Minibinder design against a Deinococcus RimI-like acetylase

The surface covered by the binder is a group of helices, rich in leucine, alanine and proline, on the ribosomal protein S18 acetylase RimI-like enzyme from Deinococcus. The binder has 80 residues, and its starting version cannot be placed on the target with any certainty. All structures and effects on binding here are computed rather than measured, and they may be mistaken.

Target sequence: MVRPARRTDFADLARVAYDTGFFGESARLYFPDETLFADLWIRPYVPLALPGFVALLEGRVVGSILGAHDEGAYEAAIRRVAPALALRAAFGGYPKLPACLPYLARLARYAVPHASPHAFPAHLHINVLASARGLGLGARLLDAYLDSLRQAGVRGVQLSATRRNEAALRLYESRGFRVHEARVTPLWRPWTGRDETHVVMARSL

Starting binder sequence: SSDEEIRRHYLAVPVAFLGTLLTGLGGLSLSRSEDGDTFTFTFDDGDTLSLTLTKDTTYESINAFIRRVVREHVEKERRK

Co-folded model of the target and the binder:
């Protein structure tokens, strides 16, 4: 079952993203502070002025798609949450933040590429728990999100993936996405033991 | 690079990260010195608060500096 995400889904959205945030597995390997992870990458989406969807199996959230219709909406969401995050950090509210610094330093150094926000203003992220893969849930989440973008008159959408995730790339290609840029990055080398290829994919709507 | 230079680069990450997030409050901006060791917040009234990274800087001194910047910002906004 796929339905619109709700504000009350925050804990489930955070869990799904964290449990899949390292090439489909837990982000704990490189990002031990789960609460900081959620506040950085999930909380900006949760007021859901921007559409999102969840996939459920047996009443449990097992997958999600989150995104923004344009860069301005995403920037506003970040500005809304960022000061509280900084304050929480300064008062010791992320006890494992020091252990996250190696990744954050590398993320700052090895910028993630993106396609033109003019041509492809929207973006998306899909996460599906390992136990729920192979059931077509990623495709259902993507189709629901793309329909919501079309209804809103959005002219284009982009995403980032890694070349190693061949199943995801095939899904995106089947839905009209094409590669706009591929860039070899050492971002992940301390944890994967190799350079990875970031792939930016985009489509018009 | 010396061990101290590497450590300073490592400690600069949380200052830059948290400091950039704080500029989302409005009414302050963040700048960094040419050598990369000094971070300065400039408020709308021209007042500044700075942190210079040294061998004695700890994560806790960074947190204390960020809290000081927040307190000053709140006080200045109250006066407007």

Changes are always in the binder. Each design is made from the best one so far, the incumbent, and is compared with it.

1. Y10R, in binder helix 1, is predicted to impair binding. An aromatic ring gives way to a flexible, positively charged side chain. Neither version has a dependable position on the target, so contacts cannot explain the result. The starting design remains the incumbent.

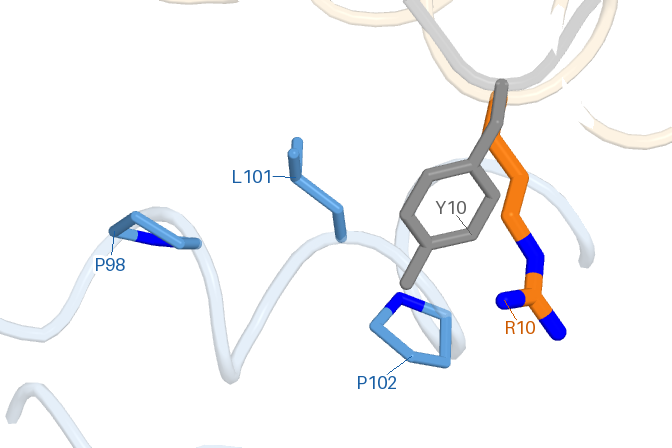
Y10R with target P98, L101 and P102, showing the old side chain in gray, the new one in orange and target residues in blue. Throughout, dashed lines are the polar contacts of just the one model drawn; only those that persist from model to model count as bonds in the text.

2. With R67A, in binder helix 2, predicted affinity decreases. Alanine suits a helix but lacks the reach, charge and hydrogen-bond donors of arginine. The complex is too uncertain to show which of these matters, and the change is dropped.

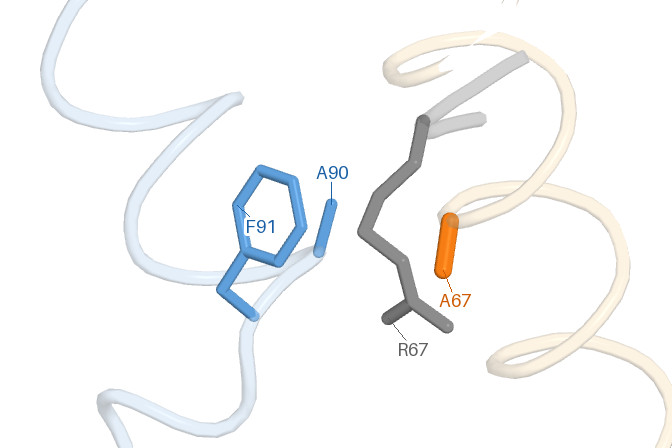
R67A with target A90 and F91.

3. R67H is predicted to be deleterious. Histidine can still form hydrogen bonds, but it is shorter than arginine and mostly uncharged. Together with design 2, this suggests that length or positive charge is useful here, although no reliable structure is available to check the idea. R67 stays.

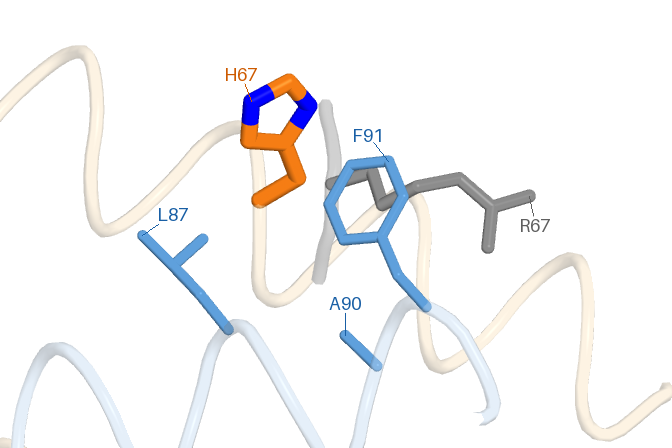
R67H with target L87, A90 and F91.

4. For F17Y/N63R/V70K, predicted binding is reduced. The changes add a hydroxyl to helix 1 and two positive charges to helix 2. Such groups are costly to bury against a largely nonpolar surface, which may be the reason, but the binder's placement is still unresolved and the three effects cannot be separated. None is kept.

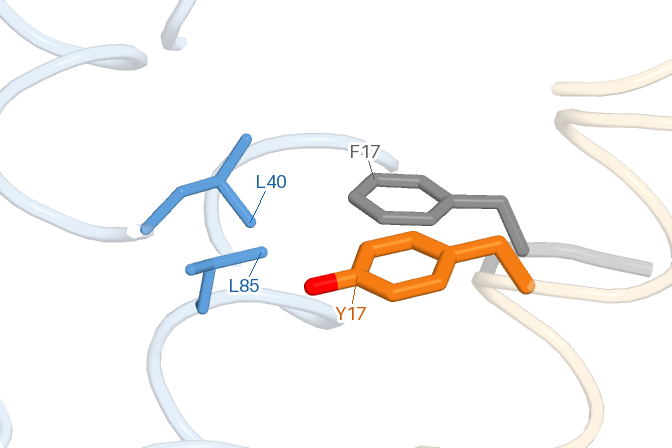
F17Y with target L40 and L85.

5. V70Y is predicted to improve binding greatly. The binder now takes up a well-defined position, with the new tyrosine on helix 2 lying against target L87. A plausible reading is that the ring reaches a leucine that the short, branched valine cannot cover; valine is also a mediocre helix former. In this model both binder helices present side chains to the target. The V70Y design becomes the incumbent.

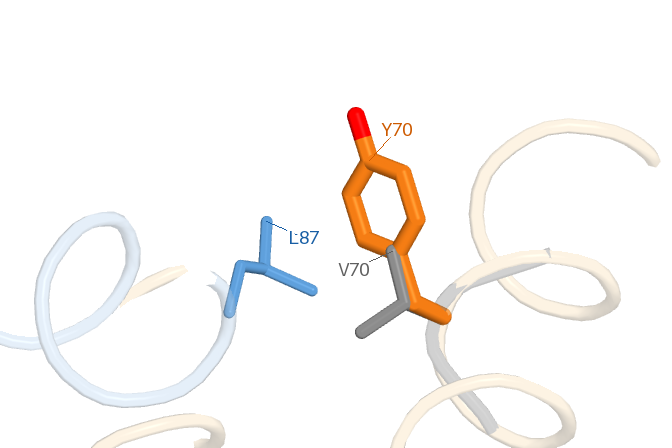
V70Y with target L87.

6. Y10R/V13E/L18I, all in helix 1, is predicted to bind more weakly. Binder Y10 rests against target L101 and P102, whereas arginine finds no lasting partner. Binder V13 touches target L101 and A105, and glutamate keeps only A105. Isoleucine at 18 retains target A89 and adds A86, which binder L21 also picks up. The new charges beside a nonpolar patch may outweigh these added contacts, though no change is isolated here. The incumbent stands.

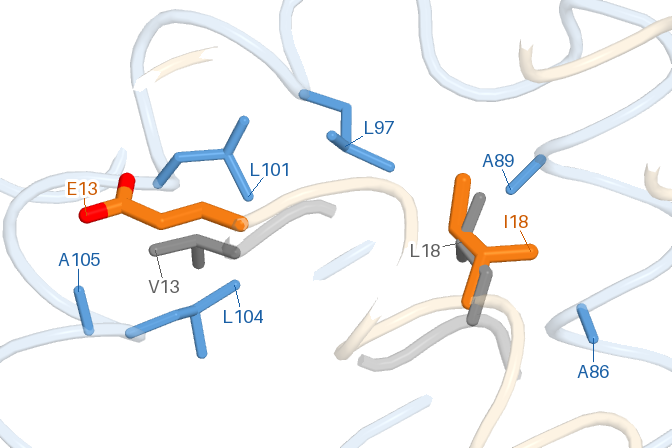
V13E and L18I with target A86, A89, L97, L101, L104 and A105.

7. With Y10T/F17N/Y59F, predicted affinity decreases sharply. The binder no longer settles in a clear position. In the incumbent, Y10 meets target L101 and P102, F17 meets target L40 and L104, and Y59 meets target P98 and L101. Replacing two of these rings with small polar groups probably removes much of the cover over the target's leucines. Y59F is chemically the mildest change, but its own effect is unknown. All three are discarded.

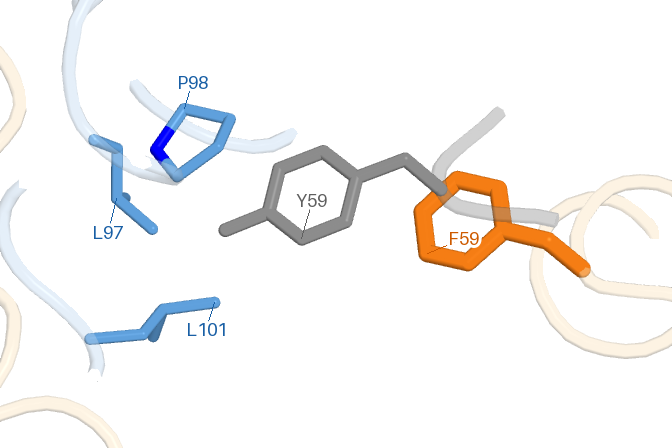
Y59F, overlaid on the earlier design's pose, with target L97, P98 and L101.

8. L18V/I66K/Y70F is predicted to be strongly deleterious. The modelled complex loses its defined arrangement. Beforehand, binder L18, I66 and Y70 lie against target A89, A90 and L87, respectively, all on one helix. Valine shortens the first side chain, lysine brings a charge to a nonpolar contact, and phenylalanine removes a hydroxyl. The lysine is a reasonable suspect, but the design does not single it out. The incumbent is retained.

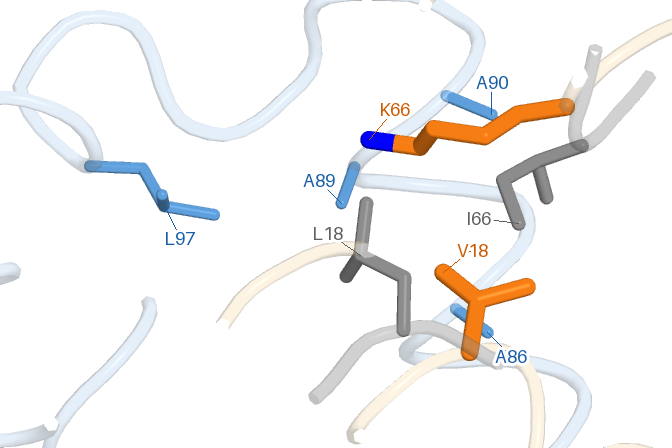
I66K and L18V, overlaid on the earlier design's pose, with target A86, A89, A90 and L97.

9. After N63S, in helix 2, predicted binding is greatly reduced. Serine touches target A90 just as asparagine does. Elsewhere, binder Y59 loses target L101 and binder V13 gains target L104. The smaller side chain may let the helices sit differently, but these modest shifts do not account for so large an effect. Serine is not adopted.

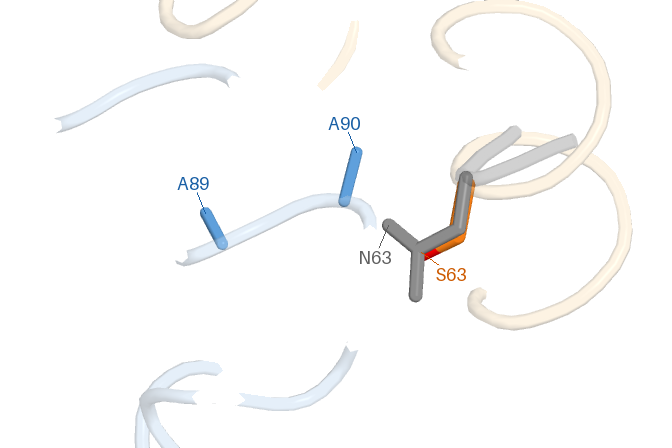
N63S with target A89 and A90.

10. Y10L is predicted to be neutral. Leucine does not maintain the tyrosine's contacts with target L101 and P102, so these appear dispensable. That puts designs 1 and 6 in a different light: any harm from arginine at 10 may come from its charge more than from the missing ring. The incumbent keeps Y10.

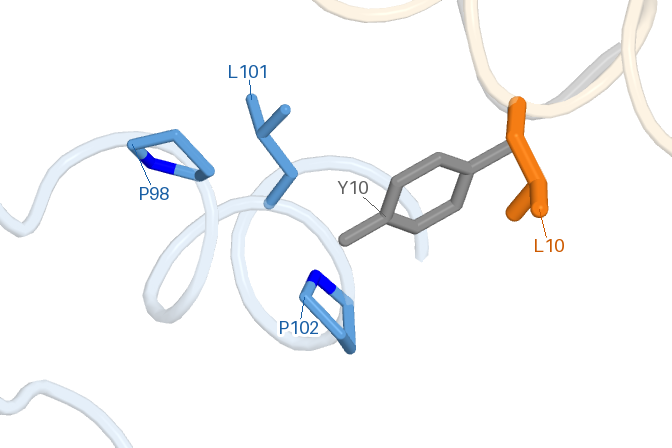
Y10L with target P98, L101 and P102.

11. L21F, in helix 1, leaves predicted binding essentially unchanged. Leucine contacts target A82, and phenylalanine extends this to L40 and L85. Binder V13 also gains target L104 and binder L18 gains target A86, while binder Y59 loses target L101. There seems to be room for a larger nonpolar group, but the wider contact brings no net predicted benefit. L21 stays.

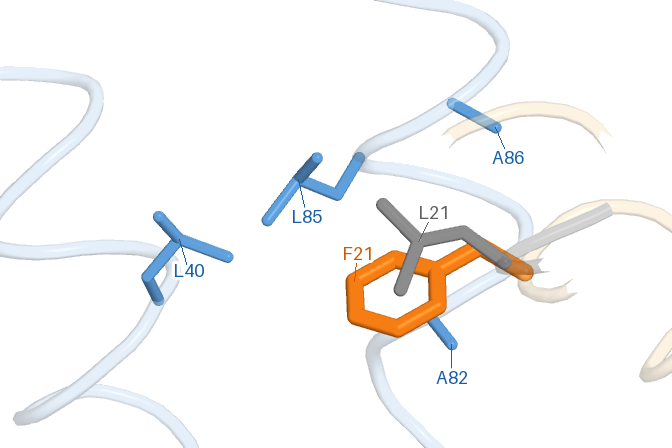
L21F with target L40, A82, L85 and A86.

12. L21V is predicted to impair binding severely. The incumbent sets L21 against target A82, whereas the valine design has no trustworthy placement at all. Since leucine and phenylalanine both serve, nonpolar character alone seems insufficient. Valine may be too short to reach the target, and its branching next to the backbone may also unsettle helix 1. The change is dropped.

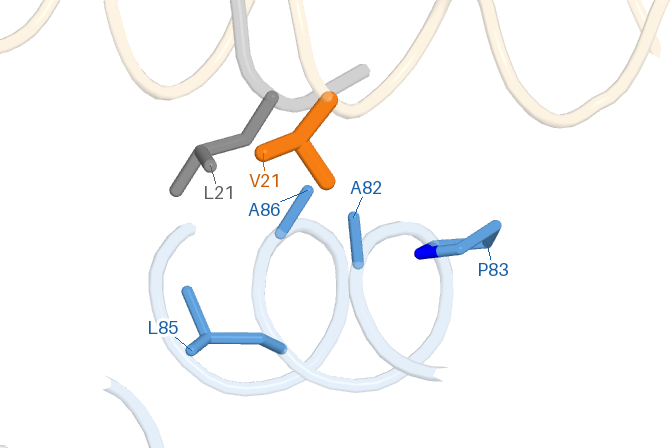
L21V with target A82, P83, L85 and A86.

13. With N63Y, predicted affinity increases. Both side chains lie against target A90, so no new partner explains the gain. A broad ring may cover the alanine's methyl group better than a small polar amide does, which would fit the poor showing of the still smaller serine. This design, carrying N63Y/V70Y, becomes the incumbent.

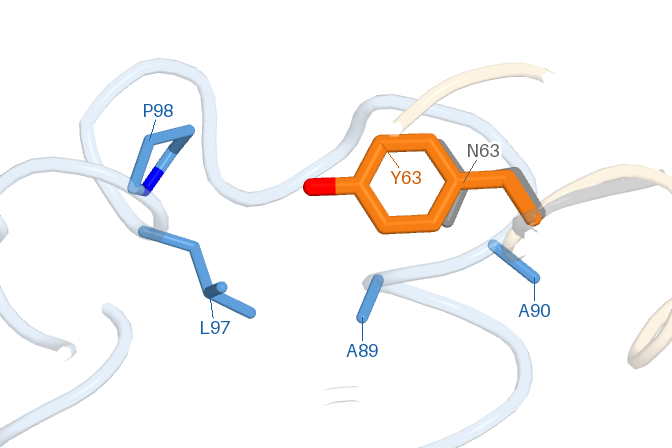
N63Y with target A89, A90, L97 and P98.

14. P14L/Y59I/Y63Q is predicted to bind far more weakly. Leucine at 14 keeps the proline's contact with target L101 and adds L97. Isoleucine at 59 holds target P98 but loses L101. Glutamine at 63 stays against target A90 and forms a hydrogen bond to the backbone of A89. Farther along helix 1, binder L22 and L25 come away from target L87 and P83, respectively. The lost nonpolar contacts may cost more than the new hydrogen bond and leucine contact return, although no single change can be blamed. The incumbent stands.

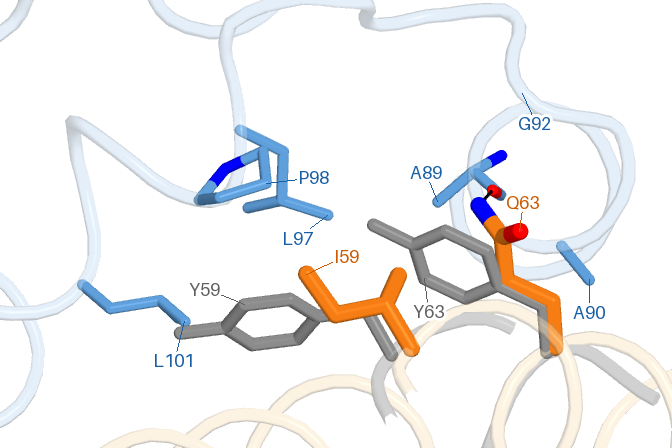
Y63Q and Y59I with target A89, A90, G92, L97, P98 and L101.

15. P14Y/Y63N/H73Y is predicted to be beneficial. Tyrosine at 14 spans target L97 and L101, where proline meets only L101, and binder V13 gains contact with L101 too. Position 63 returns to asparagine and still touches target A90. Neither histidine nor tyrosine at 73, in helix 2, engages the target consistently. P14Y offers the most direct explanation, since it covers more leucine surface and removes a proline from a helix. It is not tested alone, however, and leucine reaches the same partners in design 14 without rescuing that combination. The new incumbent takes all three changes and keeps V70Y.

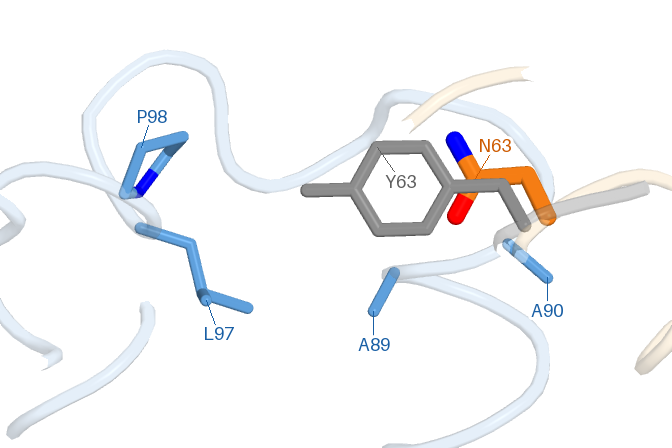
Y63N with target A89, A90, L97 and P98.

16. For L25M, in helix 1, predicted binding is about the same. Methionine lies against target P83 as leucine does. The two are nonpolar and similar in size, and the proline ring apparently accepts either. The incumbent keeps L25.

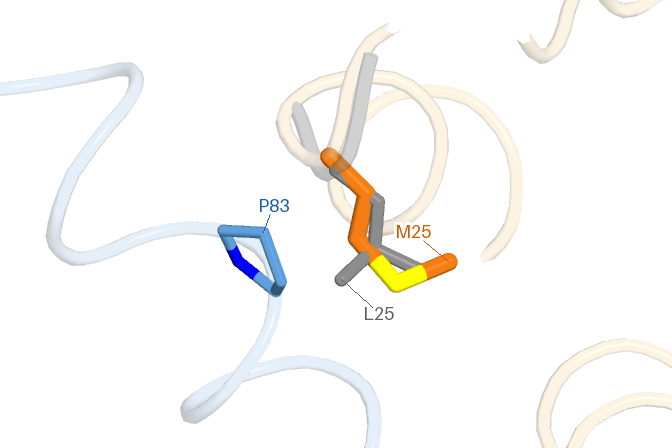
L25M with target P83.

17. G24P is predicted to be neutral. Glycine only grazes target R79 and P83, while proline makes fuller contact with both; meanwhile, binder L21 loses target L85. The gain and loss may cancel, or the added contact may be offset by the strain that proline puts on helix 1. The change is not carried forward.

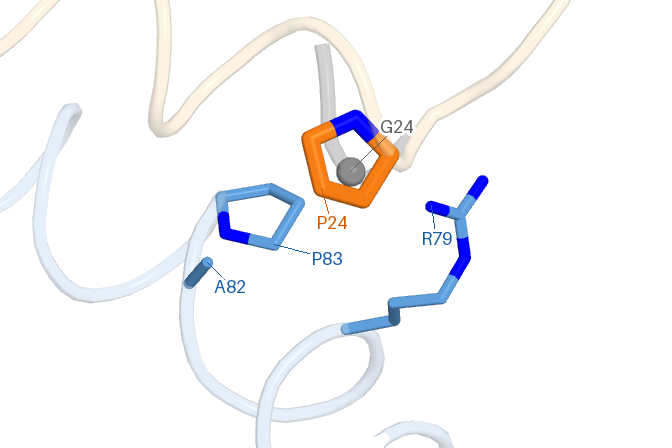
G24P with target R79, A82 and P83.

The best design overall is design 15, which differs from the start by P14Y/V70Y/H73Y. It is predicted to bind far more tightly than the starting design, and its interface is modelled with confidence.

Final binder sequence: SSDEEIRRHYLAVYVAFLGTLLTGLGGLSLSRSEDGDTFTFTFDDGDTLSLTLTKDTTYESINAFIRRVYREYVEKERRK

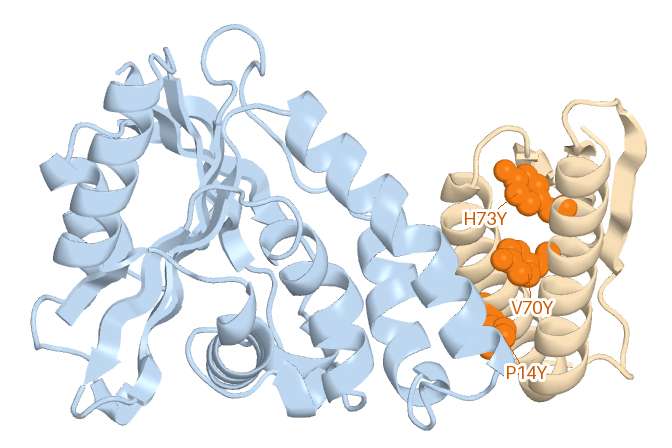
The whole final complex, with the target in pale blue, the binder in pale orange and the side chains that differ from the start as orange spheres.

For this target, the predictions favor a broad nonpolar face built from two helices. On binder helix 1, V13, Y14 and F17 together cover target L40, L97, L101, L104 and A105, while L18, L21, L22 and L25 follow the target helix from A82 to A89. Position 21 appears to need a nonpolar side chain with reach, either leucine or phenylalanine. Tyrosine at 14 is favored as part of a combination that includes Y73, which has no clear interface role. The edges are more forgiving, accepting leucine at 10, proline at 24 and methionine at 25.

On binder helix 2, the clearest predicted gain from a single change is tyrosine at 70, against target L87. Binder Y59 covers target P98 and L101, and binder N63, I66 and R67 gather around target A90. Position 63 accepts asparagine, though tyrosine is preferred in the one direct comparison. In the final model R67 also touches target F91 and forms a hydrogen bond to the backbone of A90, which may be why arginine is favored over alanine and histidine.

The predictions argue against shortening binder position 21 to valine or 63 to serine, and against arginine at 10. Less directly, because the evidence comes from combined changes, they discourage charges at 13, 66 and 70 and the loss of the rings at 17 and 59. Extra contacts do not by themselves raise predicted affinity, and the favored designs keep substantial nonpolar side chains against the target along both helices.